The binder covers a surface of the target made of an acid-rich strand, parts of the neighbouring strands, and a short helical stretch followed by a loop bearing phenylalanine and proline. The target is a DUF3592 domain-containing protein from an Acidobacteriota bacterium, possibly just one domain of it, and the binder is a nanobody. All structures and outcomes here are computed, and none has been checked by experiment.

Target sequence: MQKSFFRRLVDKILRRNSEDEYRKWLLRYGRVVEGRVIDADDESLNTTTIYYCYHISNVRYESSQLLTPEQGLHRAKYFPGAAVSVRFDPRYPGRAVVE

Starting nanobody: QVQLVESGGGLVQAGGSLRLSCAASGFTFSSRNMWWYRQAPGKEREWVAAISKSGGITWYADSVKGRFTISRDNAKNTVYLQMNSLKPEDTAVYYCNVALRGDDGYLEQYWGQGTQVTVSA

The two are predicted to dock like this:
């Protein structure tokens, strides 16, 4: 009982930290390309997933991202056709975030 | 085949109102967010408004906020743009837009032919 609860809490914290650190890594060290928003999906007023595409050497990549709270303050910027700055991992070009 | 047909444009004096409609066919309308754009002569197309698939959430460009209202009727496969307090700078061709997956599996944007709105001083 106490072991299971504590382990679930620790696992959640470690997973969240790892995702945050990878985003930080991409924002600092990822290569930059211009992408475009294709669509957005809202599950609630404060929860928006955007869909976007970008091209590297004529290969199209398509990805999605839950907007961060700060990006959500400016969610009107993420309309279909909007240009976005995409940071991608050159080792795995389909792994990306929107600045 | 996907089809978006805008209507309701026209000539109106500044301060007036128009209601645009966009009739949609060829896809499941109620499963897609819908968007309005406009393009003035010699300018790039700009986003105006968006509405979620349920109609419960709406977004507006700063330049139209408080004056324009987007809405939808999923039973009629139609999205609307109510434009109030119109200004000459609102003069443009107005387009609706949807993103759908094409045969190649990529999300692609689909546009209507547009409807002209002209606001005289």
């Amino acid at each position: 009982m106490q072991k299971s609860f504590f382990r679930r809490l620790v696992d959640k914290i470690l997973r969240r930290n790892s995702e945050d650190e990878y985003r930080k890594w991409l924002l600092r060290y990822g290569r930059v390309v211009e992408g475009r928003v294709i669509d957005a999906d809202d599950e609630s007023l404060n929860t928006t997933t955007i869909y976007y595409c970008y091209h590297i050497s004529n290969v199209r990549y398509e990805s999605s991202q839950l907007l961060t709270p700060e990006q959500g303050l400016h969610r009107a910027k993420y309309f279909p056709g909007a240009a976005v700055s995409v940071r991608f991992d050159p080792r795995y070009p389909g792994r990306a975030v929107v600045e | 085949q996907v089809q978006l047909v805008e209507s309701g444009g026209g000539l109106v004096q500044a301060g007036g109102s128009l209601r645009l409609s966009c009739a949609a066919s060829g896809f499941t309308f109620s499963s897609r967010n819908m968007w309005w754009y406009r393009q003035a002569p010699g300018k790039e197309r700009e986003w105006v408004a968006a509405i979620s698939k349920s109609g419960g959430i709406t977004w507006y460009a700063d330049s139209v906020k408080g004056r324009f209202t987007i809405s939808r009727d999923n039973a009629k496969n139609t999205v609307y743009l109510q434009m109030n307090s119109l200004k000459p700078e609102d003069t443009a061709v107005y387009y609706c837009n949807v993103a759908l997956r094409g045969d190649d599996g990529y999300l692609e944007q689909y546009w209507g032919q547009g409807t002209q709105v002209t606001v005289s001083a």

Residues are numbered sequentially along each chain, not by an antibody scheme. Every change is in the binder, and each trial is compared with the parent sequence, meaning the best design up to that point.

## Trial 1: N33Y and Y106T

Compared with the parent sequence, the binder carrying N33Y and Y106T shows a large loss of predicted affinity. In the parent, N33 in CDR1 hydrogen-bonds to the backbone of target A40, and Y106 in CDR3 lies against target R60. The variant has no reliable pose. Tyrosine may be too bulky at 33, or threonine too short at 106.

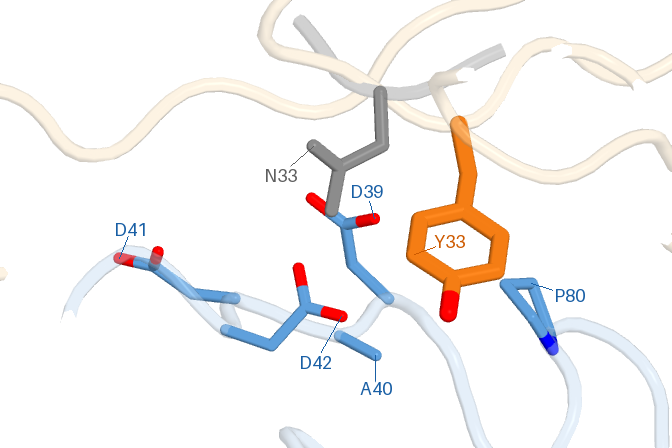
N33Y near target D39 to D42 and P80, with the old side chain gray, the new one orange and target residues blue. The close-ups each come from a single predicted structure, whose polar contacts are dashed; the description keeps to bonds found in a majority of the models.

## Trial 2: N33Y and Y106L

N33Y with Y106L leaves the binder's predicted hold on the target much looser. Leucine offers target R60 more nonpolar surface than threonine, yet again no dependable complex emerges. The shared N33Y is a suspect, but both trials also remove the ring at 106.

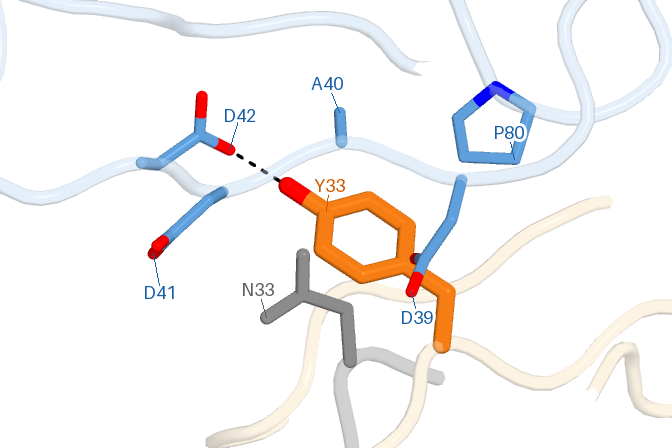
N33Y beside target A40, D41 and D42.

## Trial 3: I57L and Q109L

The binder with I57L and Q109L is predicted to be a hit comparable to the parent sequence, and neither change is kept. In CDR2, residue 57 trades its packing on target S44 and L45 for contact with D42. In CDR3, L109 keeps the glutamine's contact with target P80 and adds I38. That nonpolar patch should suit leucine, but the pair brings no net gain.

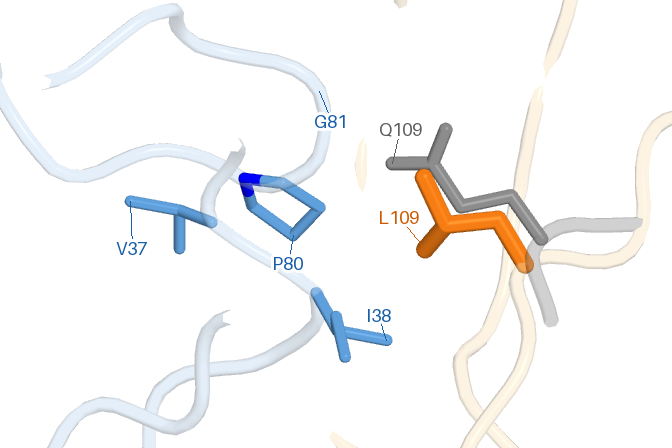
Q109L near target I38 and P80.

## Trial 4: L107Q and Q109I

Relative to the parent sequence, the binder carrying L107Q and Q109I shows a steep drop in computed affinity. L107 in CDR3 packs against target I38, Y51 and E62, while its backbone hydrogen-bonds to R60 and E62. The variant cannot be placed with confidence. A polar amide probably fits this site poorly, though isoleucine at 109, beside target P80, may also contribute.

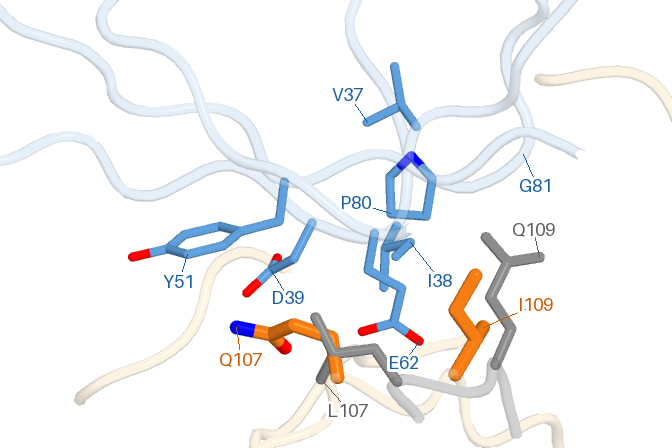
L107Q and Q109I with target I38, Y51, E62 and P80.

## Trial 5: W59Y and G105Y

W59Y and G105Y greatly loosen the modelled hold on the target. The parent's W59, in CDR2, rests on target D42 and R75, and G105 in CDR3 only grazes target E62. No trustworthy pose remains. Tyrosine offers less ring surface than tryptophan, and replacing glycine may restrict the shapes open to the loop.

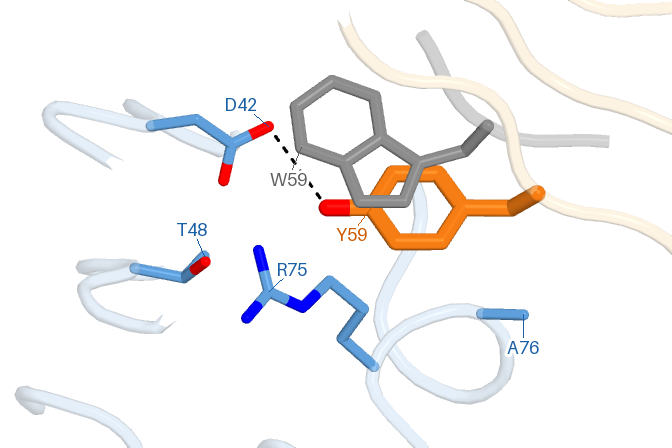
W59Y near target D42, R75 and A76.

## Trial 6: N97H and R101Y

With N97H and R101Y, the binder is a far weaker predicted hit than the parent sequence. Both positions are in CDR3, where N97 just brushes target P80 and R101 forms a salt bridge with target E62. The variant's placement is uncertain. Tyrosine cannot supply the positive charge, a plausible cause, although the histidine's effect cannot be separated out.

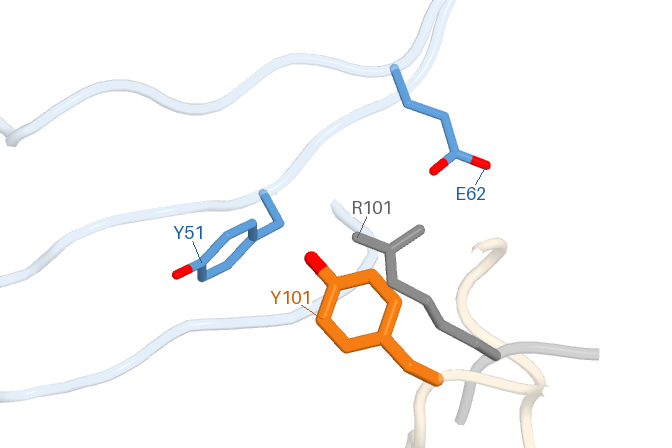
R101Y near target Y51 and E62.

## Trial 7: W59Y and A99K

The binder carrying W59Y and A99K shows a large loss of predicted affinity against the parent sequence. A99 in CDR3 sits against target I38 and D39. Lysine could in principle pair with that aspartate, but no convincing complex forms. There may be too little room for it, or the smaller ring at 59 may again cover target D42 and R75 poorly.

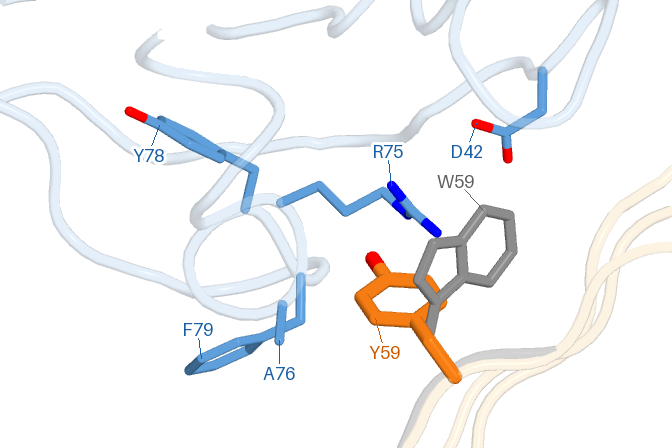
W59Y laid onto the parent's pose, near target D42, R75 and F79.

## Trial 8: N33K and N97D

N33K and N97D leave the predicted hold about as it was, and the parent sequence stays. K33 exchanges the hydrogen bond to target A40 for a salt bridge with D42. D97 makes no lasting target contact, and binder L107 stops packing against target E62. The gain and losses may cancel. Position 33 evidently accepts a long, flexible side chain in this pairing.

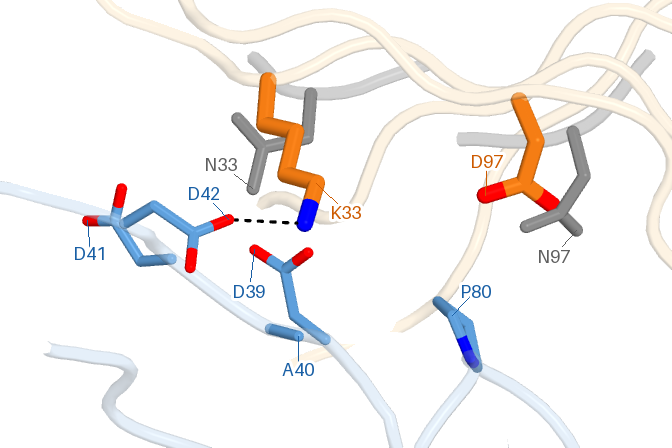
N33K and N97D with target A40, D42 and P80.

## Trial 9: I57V and G105P

The binder with I57V and G105P is computed to be a much weaker hit than the parent sequence. Valine shortens the side chain that reaches target S44 and L45, while proline constrains the CDR3 backbone near target E62. Either could explain why the variant finds no reliable pose.

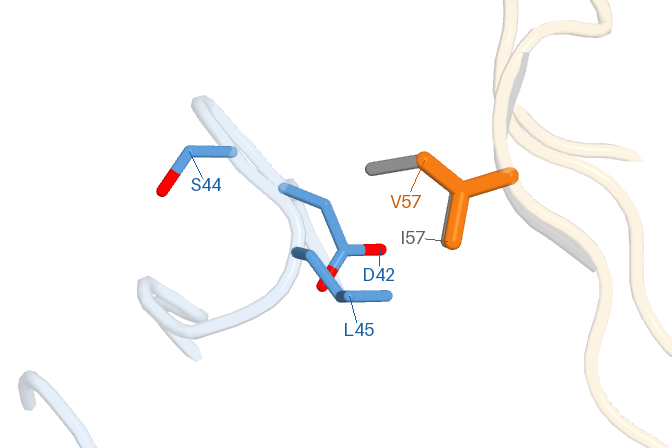
I57V laid onto the parent's pose, beside target D42, S44 and L45.

## Trial 10: R101N and Y106D

Next to the parent sequence, the binder carrying R101N and Y106D shows a sharp fall in predicted affinity. Asparagine gives up the salt bridge to target E62, and aspartate replaces the ring lying on target R60. Its pose is unresolved. Aspartate might have paired with R60, but both changes make CDR3 more negative, which probably suits this acidic face badly.

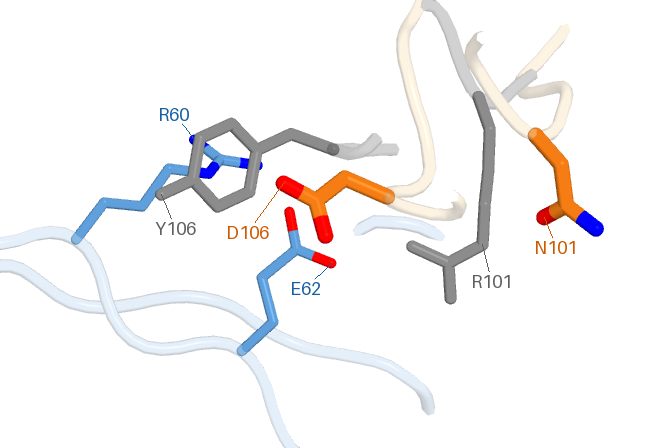
Y106D and R101N near target R60 and E62.

## Trial 11: R32Q and K53I

R32Q with K53I leaves the modelled hold far looser. In the parent, R32 in CDR1 forms a salt bridge with target D39, and K53 in CDR2 does the same with D41. Neither replacement is charged, and the variant has no credible placement. Charge pairing along this strand seems important, though the trial cannot say which bridge matters more.

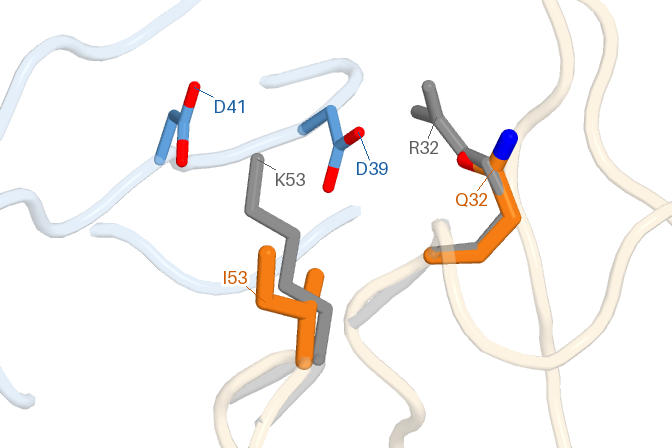
R32Q and K53I laid onto the parent's pose, with target D39 and D41.

## Trial 12: N97Y and Y106F

The binder with N97Y and Y106F is a far stronger predicted hit, and it becomes the parent sequence. Where asparagine hardly reached target P80, Y97 packs against it and hydrogen-bonds to the backbone of target I38. Tyrosine plausibly suits this spot because it combines a ring for the proline with a hydroxyl for the strand. F106 lies against target E62, whereas Y106 lay against R60.

Other contacts shift too. Binder K53 gains a salt bridge with target E43, W59 reaches target A76, and Q109 moves from target P80 to I38. Binder L107 loses its backbone hydrogen bond to target R60. The improvement belongs to the two changes together.

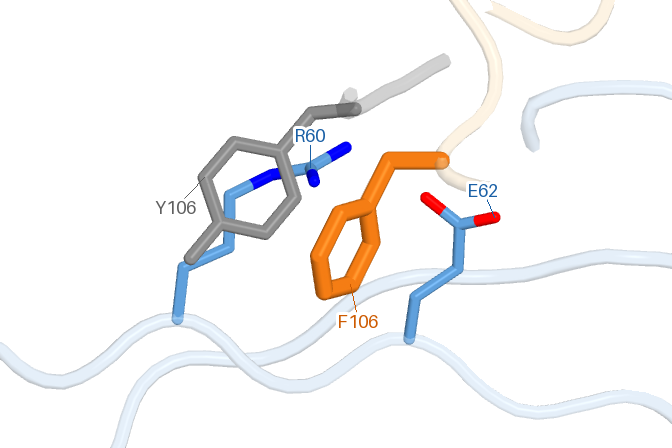
Y106F near target R60 and E62.

## Trial 13: R32A and R101N

Compared with the new parent sequence, the binder carrying R32A and R101N shows a large loss of computed affinity. The changes remove the salt bridges to target D39 and E62, and no dependable pose is found. The contacts gained around Y97 apparently cannot make up for losing both charges.

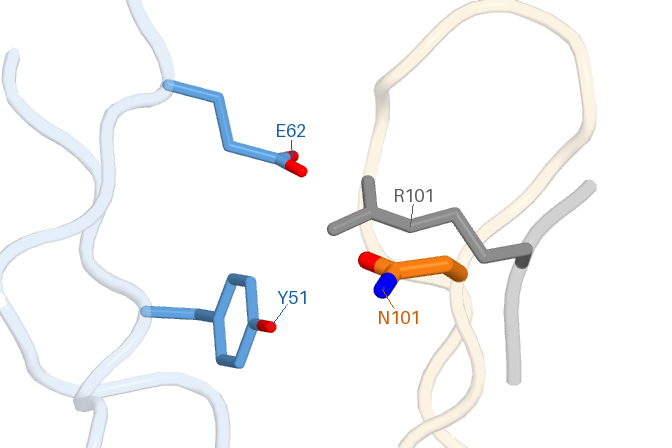
R101N laid onto the parent's pose, near target Y51 and E62.

## Trial 14: F106M and L107G

F106M and L107G make the predicted hold much looser. Methionine replaces the ring against target E62, and glycine removes the side chain that packs on target I38, Y51 and E62. The complex is no longer well defined. Glycine could still make a backbone hydrogen bond, so lost packing or a floppier loop are likely explanations.

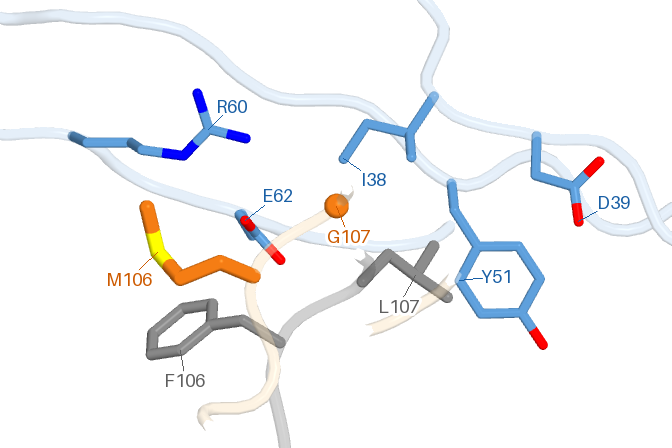
L107G and F106M with target I38, Y51, R60 and E62.

## Trial 15: I57V and F106Y

With I57V and F106Y, the binder is predicted to be a far weaker hit than the parent sequence. This variant does keep a pose. V57 only skims target L45, where isoleucine packed on both S44 and L45, while the restored Y106 lies against target E62 as phenylalanine did. The visible loss is at 57, but these contacts do not fully explain so large a drop, and the added hydroxyl at 106 may matter too.

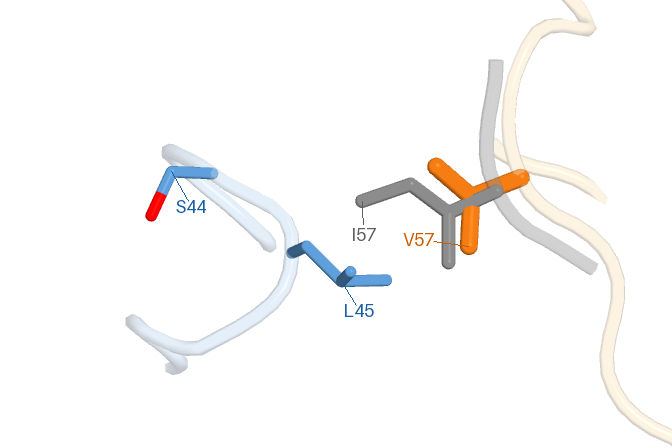
I57V beside target S44 and L45.

## Trial 16: R32K and I57M

The binder carrying R32K and I57M shows a gain in predicted affinity over the parent sequence and takes its place. K32 preserves the salt bridge with target D39. M57 keeps the packing on target S44 and L45 and extends it to D42, covering what isoleucine and leucine each reached separately. Methionine's length and flexibility may explain the gain, though lysine could share the credit.

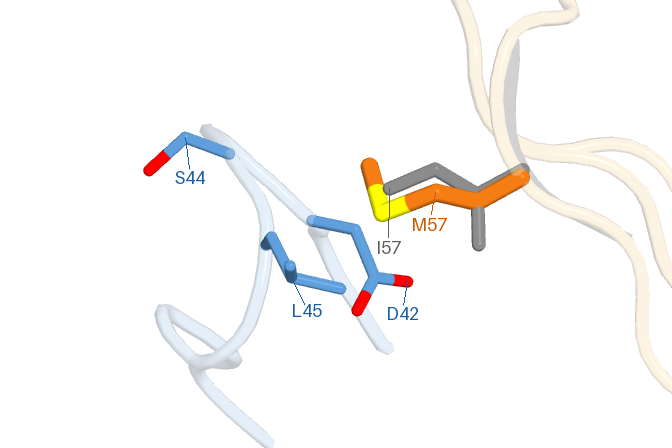
I57M with target D42, S44 and L45.

## Trial 17: W35M and G105Y

W35M with G105Y leaves the computed hold much looser than that of the parent sequence. W35, in CDR1, packs against target A40, F79 and P80, a nonpolar patch that methionine would probably cover less fully. The variant has no reliable pose. G105Y, at the edge of the contact with target E62, also featured in an earlier loss and may contribute.

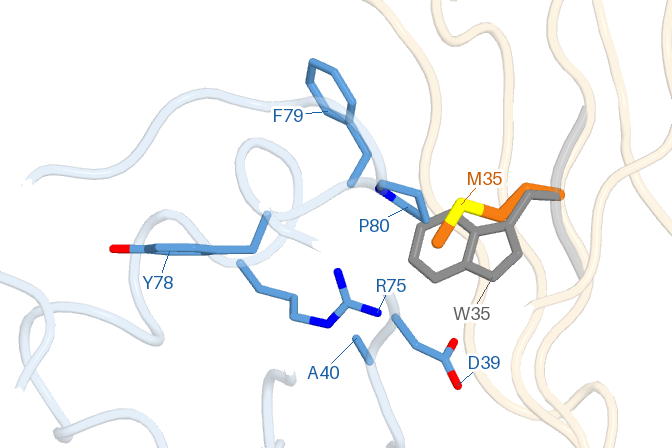
W35M laid onto the parent's pose, near target A40, F79 and P80.

## Trial 18: A99M and F106I

The binder with A99M and F106I is a much weaker predicted hit than the parent sequence. Methionine adds bulk where alanine sits against target D39, and isoleucine puts a branched chain in place of the ring on target E62. The variant cannot be positioned with any certainty. Crowding at 99 and poorer packing at 106 are both possible.

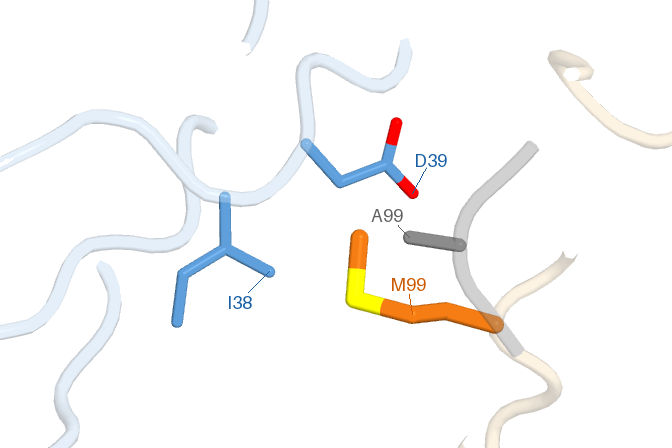
A99M beside target I38 and D39.

## Trial 19: W35L and A99I

Against the parent sequence, the binder carrying W35L and A99I shows a steep loss of modelled affinity. Leucine shrinks the side chain facing target A40, F79 and P80, while isoleucine enlarges the one next to target D39. No convincing pose results. Both replacements are nonpolar, which suggests that size and shape matter at one or both sites.

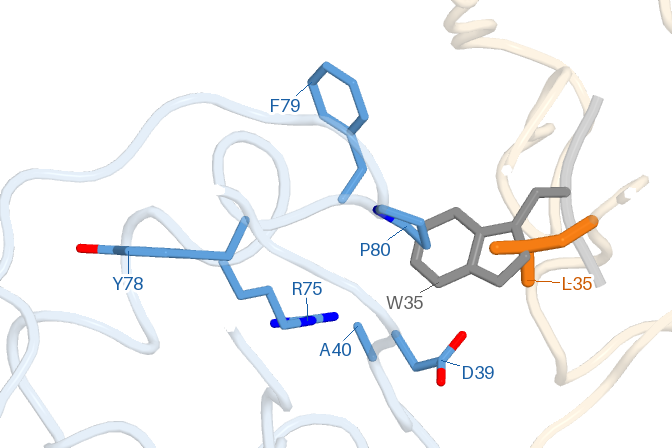
W35L near target A40, F79 and P80.

## The resulting design

The best design comes from trial 16 and differs from the start by R32K, I57M, N97Y and Y106F. Its interface is modelled with confidence, and its predicted binding is far better than that of the starting nanobody.

Final sequence: QVQLVESGGGLVQAGGSLRLSCAASGFTFSSKNMWWYRQAPGKEREWVAAISKSGGMTWYADSVKGRFTISRDNAKNTVYLQMNSLKPEDTAVYYCYVALRGDDGFLEQYWGQGTQVTVSA

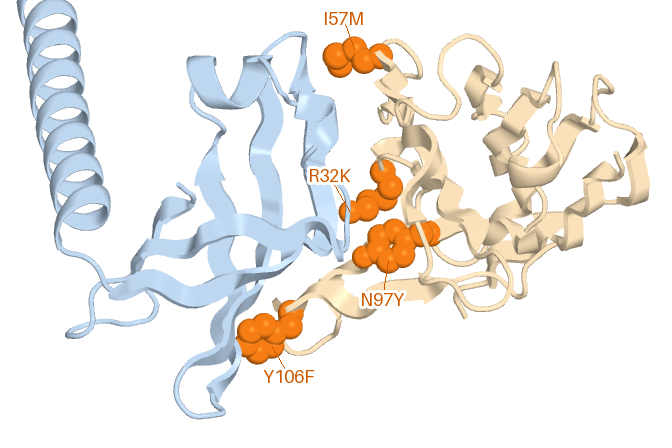
The whole final complex, with the target pale blue, the binder pale orange and the side chains that differ from the start as orange spheres.

## What this target wants

The predictions favor positive charges facing the target's acidic residues: binder K32 with D39, K53 with D41 and E43, and R101 with E62. Either lysine or arginine makes the bridge at 32. Binder N33 adds hydrogen bonds to target A40 and D42.

They also favor aromatic cover around target F79 and P80, supplied by binder W35, Y97 and the framework residues Y37 and W47, with W59 alongside on target D42, R75 and A76. Y97 also hydrogen-bonds to the backbone of target I38. Methionine at 57 spans target D42, S44 and L45. In CDR3, the favored arrangement is a ring at 106 against target E62 and leucine at 107 against target I38 and Y51.

The changes to avoid, by these predictions, are removing the positive charges, shrinking W35, W59 or L107, enlarging A99, replacing G105, and using tyrosine at 33, valine at 57 or a non-aromatic residue at 106. Every trial pairs two changes, so each of these is an inference about a position and not an isolated effect.